This site on a GGDEF domain-containing protein from Lactobacillus helveticus poses a problem of mixed chemistry. Aliphatic and aromatic side chains lie among charged groups across strands, loops and helices, so a binder has to cover nonpolar surface while accommodating its polar neighbors.

Target sequence: MQQIENYADLNLWTYVGLIRCERYKQLSEYYPDEYLRILRQIAKDLKISRLKSEFIYYIADGTFMVISPQITREMMEKINTITKENLRKMSIPIPIDLKMSMQKIDLENYQEFPELSKLAKHLHRGLETDIIVGYLKEDQDD

The starting design is a 65-residue minibinder with two helices: MSEKSIEEFLKFLEEQAEKAARIMEGKGNPTDKEEEYAEKVLELAGTLARIALEALEIAERSRRR

All structures and binding outcomes here come from computation, and none has been measured. Each variant is built from and compared with the reference, the best design so far, which is initially the starting design. Residues belong to the binder unless marked as the target's.

If L48->W is engineered into the second helix, the target is predicted to find the binder a far looser partner. L48 sits against target L12, T14 and I105, whereas the tryptophan variant cannot be placed on the target with confidence. The indole is probably too bulky for the space that leucine fills.

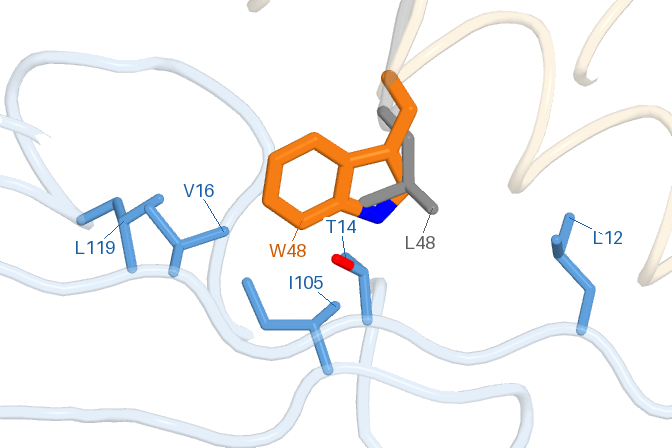
L48->W, with the old side chain in gray, the new one in orange, and target L12, T14, V16, I105 and L119 in blue. Only one of the repeated predictions is pictured each time, with dashes for its possible hydrogen bonds; the discussion ignores those that don't recur across predictions.

Next come F9->E and A38->S. Predicted outcome: a large loss of affinity. F9, in the first helix, covers target F55, I67 and P69, while A38, in the second, only grazes target L10. No reliable binding mode emerges. A carboxylate on a nonpolar patch is the likelier cause, though neither edit is tested alone.

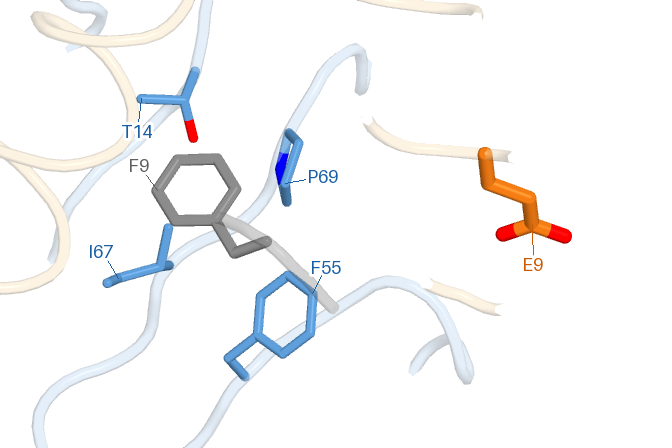
F9->E laid onto the earlier design's pose, with target T14, F55, I67 and P69.

E34->Q likely leaves complex formation about as favorable as before. In the second helix, E34 rests on target Y7; glutamine keeps that contact and also reaches target I4. The charge seems dispensable here, and the reference stands.

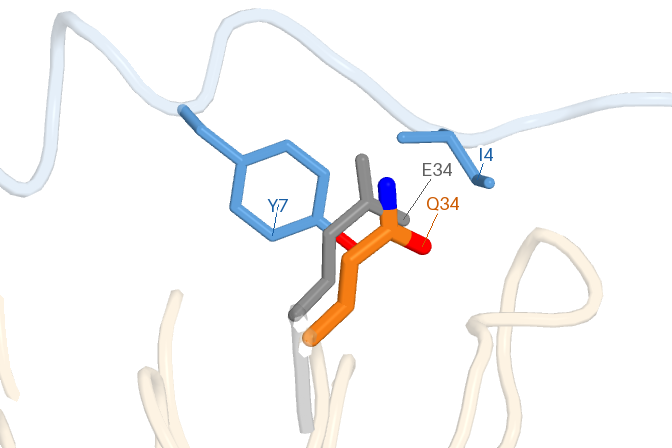
E34->Q beside target I4 and Y7.

With A45->V and I51->V in the second helix, the target is expected to find the binder a looser partner. Position 45 brushes target L12 either way. I51 lies against target E115, L116 and L119, but valine retains only L119 of these. Its shorter reach plausibly explains the loss, although V45 may contribute.

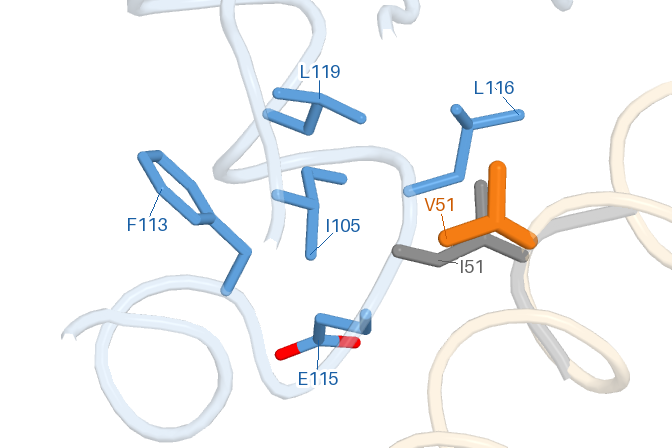
I51->V with target I105, F113, E115, L116 and L119.

For I23->G with K27->I, the predicted outcome is a large loss of affinity. I23, in the first helix, contacts target Y7 and L10, while loop residue K27 has no consistent partner. The variant's placement is uncertain. Glycine removes a nonpolar side chain and may weaken the helix, but its effect cannot be separated from the loop edit.

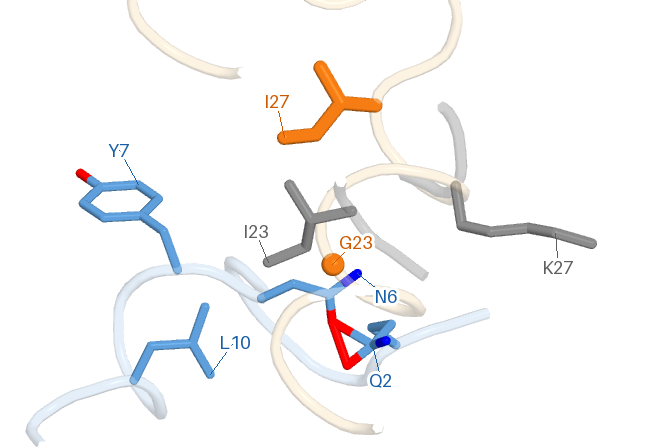
I23->G and K27->I laid onto the earlier design's pose, with target Q2, N6, Y7 and L10.

Y37->F with T47->V, both in the second helix, likely leaves complex formation essentially unaffected. Y37 hydrogen-bonds to the backbone of target L10 and leans on target L107. Phenylalanine gives up the bond but touches target Y7, L10 and L107, which may compensate. Position 47 stays at the margin, near target Y110 and F113. Neither edit is kept.

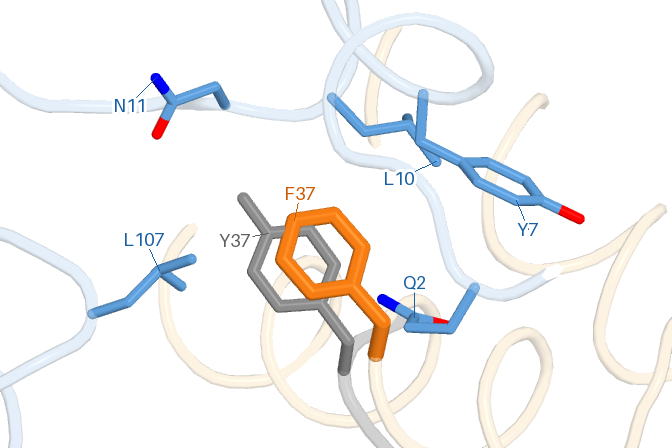
Y37->F among target Y7, L10, N11 and L107.

If A20->V and L48->D are introduced, the binder is predicted to become a far looser partner. A20, in the first helix, only skims target L10, and the variant has no dependable pose. Aspartate would bring a charge to leucine's place against target L12, T14 and I105, where shedding water is probably costly. V20 could add to the damage.

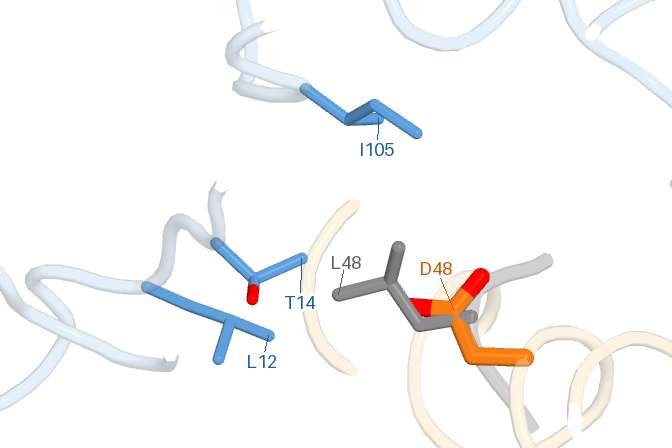
L48->D laid onto the earlier design's pose, with target L12, T14 and I105.

Next is M1->K. Predicted outcome: no appreciable change in affinity. Both side chains make only glancing contact with target K47 from the binder's N-terminus. I6 loses its contact with target Y57 at no evident cost, and the starting design remains the reference.

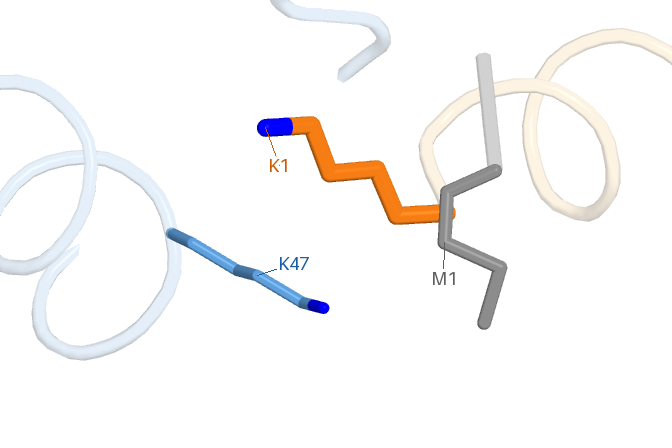
M1->K near target K47.

S5->E likely favors complex formation. This first-helix position lies on target F55 before and after, while I6 leaves target Y57 and F9 leaves target I67. These contacts do not explain the gain, though attraction to the target's nearby K47 and K52 is one possibility. This variant becomes the reference, carrying E5 forward.

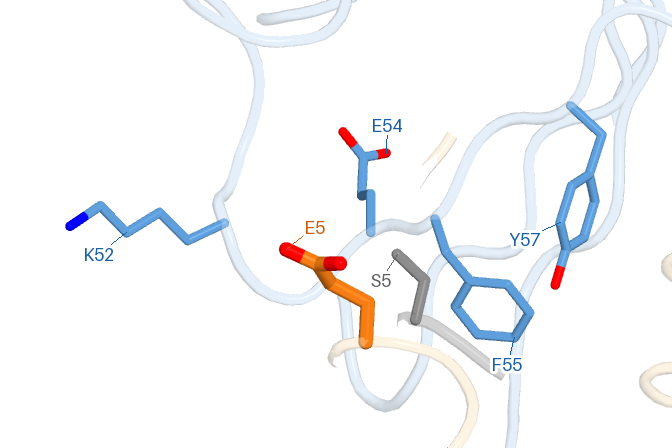
S5->E with target K52, E54, F55 and Y57.

Given M1->W and Y37->A, the target is expected to find the binder a far looser partner. In the new reference, M1 touches target I56 and shares a backbone hydrogen bond with it. Tryptophan lacks that bond but spreads over target A43, K47, I56, Y57, Y58 and F64. A37 keeps target Y7 but loses target L10 and L107, including the hydrogen bond. Since phenylalanine was tolerated at 37, the missing ring is a reasonable suspect, though W1 may also hurt.

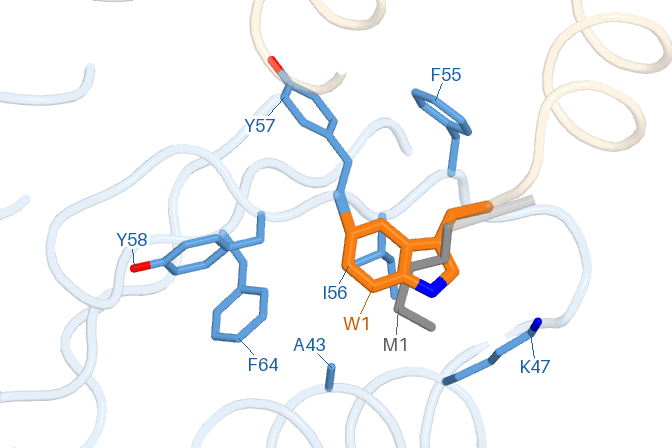
M1->W with target A43, K47, I56, Y57, Y58 and F64.

For L48->E, the predicted outcome is a large loss of affinity. Leucine's contacts with target L12, T14 and I105 vanish, and glutamate finds no lasting replacement. The binder shifts, and K19 comes off target L10. Together with the tryptophan and aspartate variants, this suggests that position 48 needs both moderate size and nonpolar character.

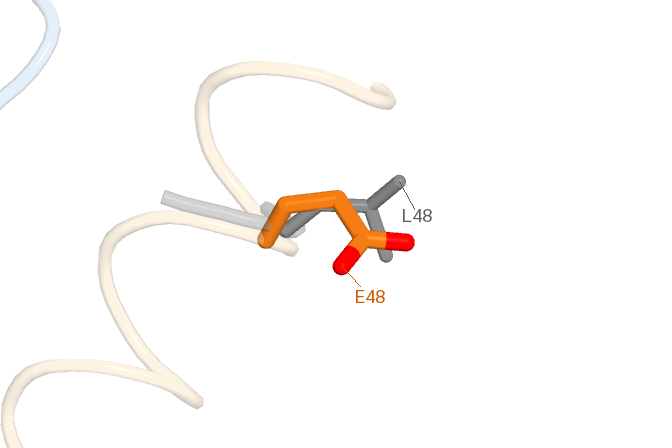
L48->E with the old binder laid onto the new pose and no target residue close enough to draw.

M1->F with K27->R likely disfavors complex formation strongly. F1 loses both the packing and the backbone hydrogen bond with target I56, while position 27 remains without a stable partner. Release of the N-terminus may be responsible, but the two edits are not separated.

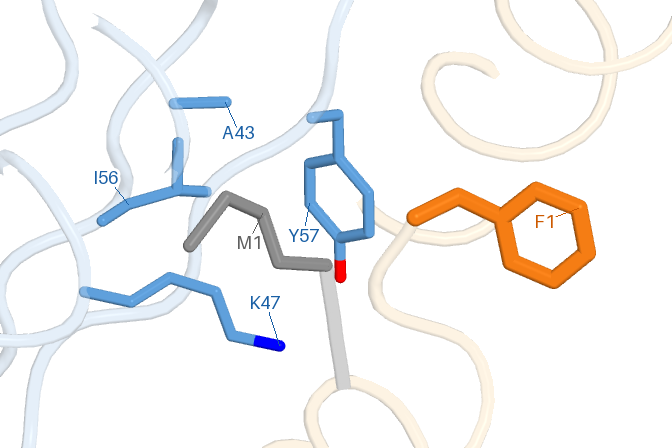
M1->F with target A43, K47, I56 and Y57.

If E34->I and E43->W are built into the second helix, the target is predicted to find a far looser partner. In the reference, E34 touches target Y7, and E43 both rests on and hydrogen-bonds to target Y110. The variant yields no trustworthy arrangement. Losing that bond, or replacing two polar side chains with hydrophobic ones, could account for this.

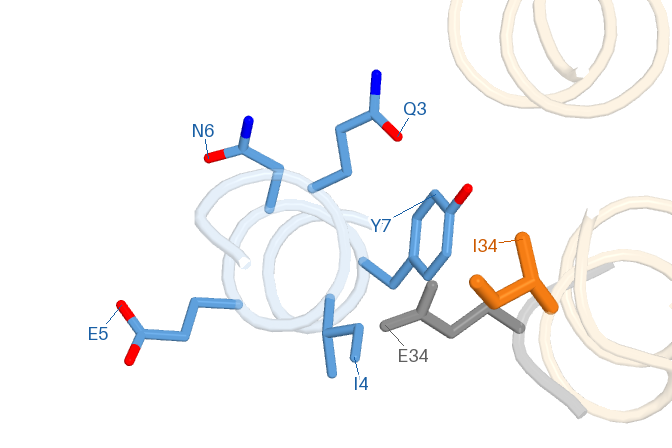
E34->I with target Q3, I4, E5, N6 and Y7.

Next come E5->R and G28->A. Predicted outcome: loss of affinity. Arginine gives up the contact with target F55 and puts a positive charge near target K47, while loop position 28 stays unengaged. Elsewhere, F9 regains target I67, and I23 replaces Q16 on target L10. Repulsion would fit the earlier advantage of glutamate over serine, although losing the loop glycine may also matter.

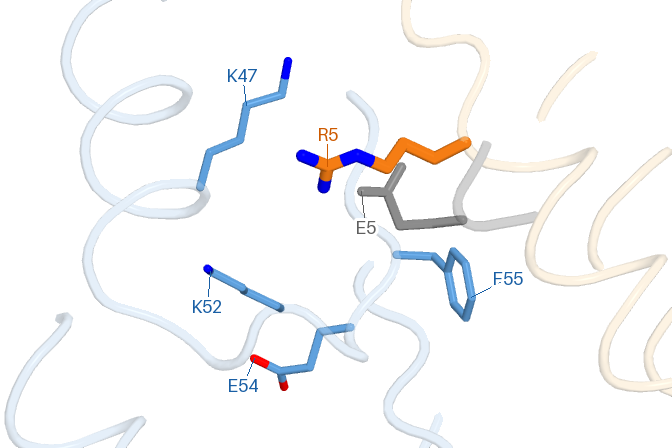
E5->R with target K47, K52, E54 and F55.

L56->R with S62->A, late in the second helix, likely favors complex formation. Arginine lies on target Y57 as leucine did. Alanine stays against target I59 but lacks serine's hydrogen bond to its backbone. New contacts appear elsewhere: S2 meets target F55, E5 meets target E54, and the G28 backbone hydrogen-bonds to target N6. A subtle reseating may explain the gain, with neither edit creditable alone. Both enter the reference.

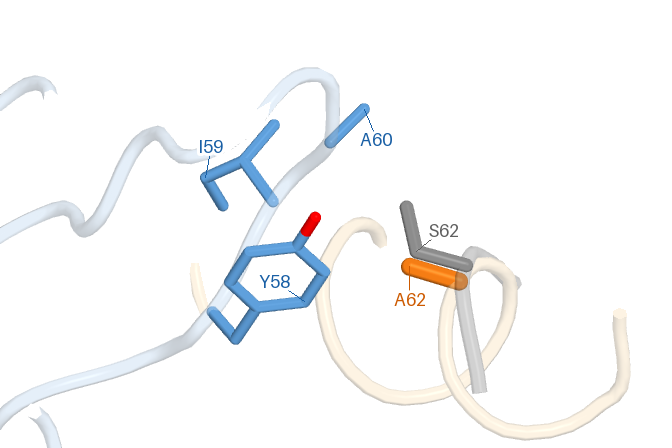
S62->A beside target Y58, I59 and A60.

With K19->E in the first helix, the target is expected to find an essentially unchanged partner. A salt bridge to target D9 gives way to a like-charge pairing, while contact with target L10 persists and Q16 gains target L12. The salt bridge apparently contributes little, perhaps because water screens it. The reference keeps K19.

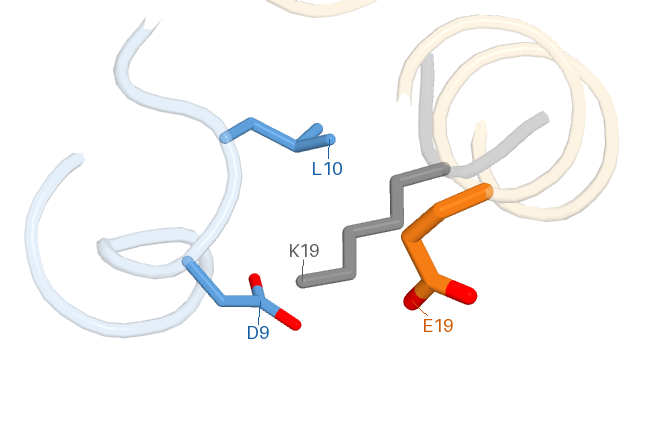
K19->E beside target D9 and L10.

The best design overall carries S5->E, L56->R and S62->A. Its interface is modelled with confidence, and it is predicted to bind far better than the start.

Final sequence: MSEKEIEEFLKFLEEQAEKAARIMEGKGNPTDKEEEYAEKVLELAGTLARIALEAREIAERARRR

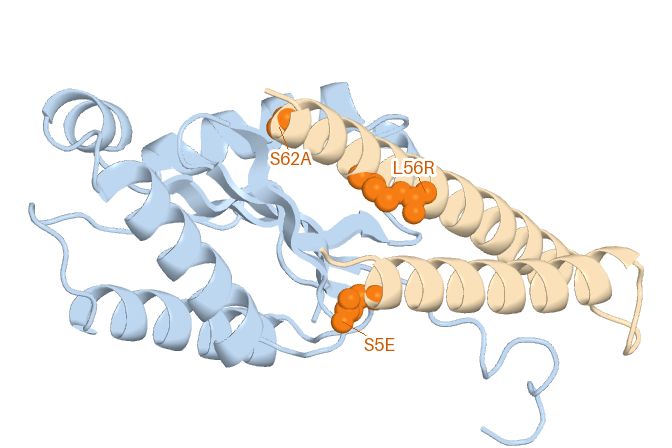
The final complex, with the target in pale blue, the binder in pale orange and the side chains that differ from the start as orange spheres.

The predictions favor a binder that lays well-fitted nonpolar side chains along this site. The clearest case is L48 against target L12, T14 and I105, where both extra bulk and negative charge fare badly. Paired edits suggest, less firmly, keeping F9 on target F55 and P69, I23 by target Y7, the full reach of I51 toward target L116 and L119, and an aromatic ring at 37. F12, L13, V41 and L44 extend this surface but remain untested.

Around that core, the predictions favor glutamate at 5 and the combination of R56 with A62, and they give some reason to preserve E43 beside target Y110. Glutamine at 34 and charge reversal at 19 are tolerated. They argue against acids on the nonpolar patches, against trimming side chains that reach the target and, more tentatively, against arginine at 5 or an aromatic residue at 1.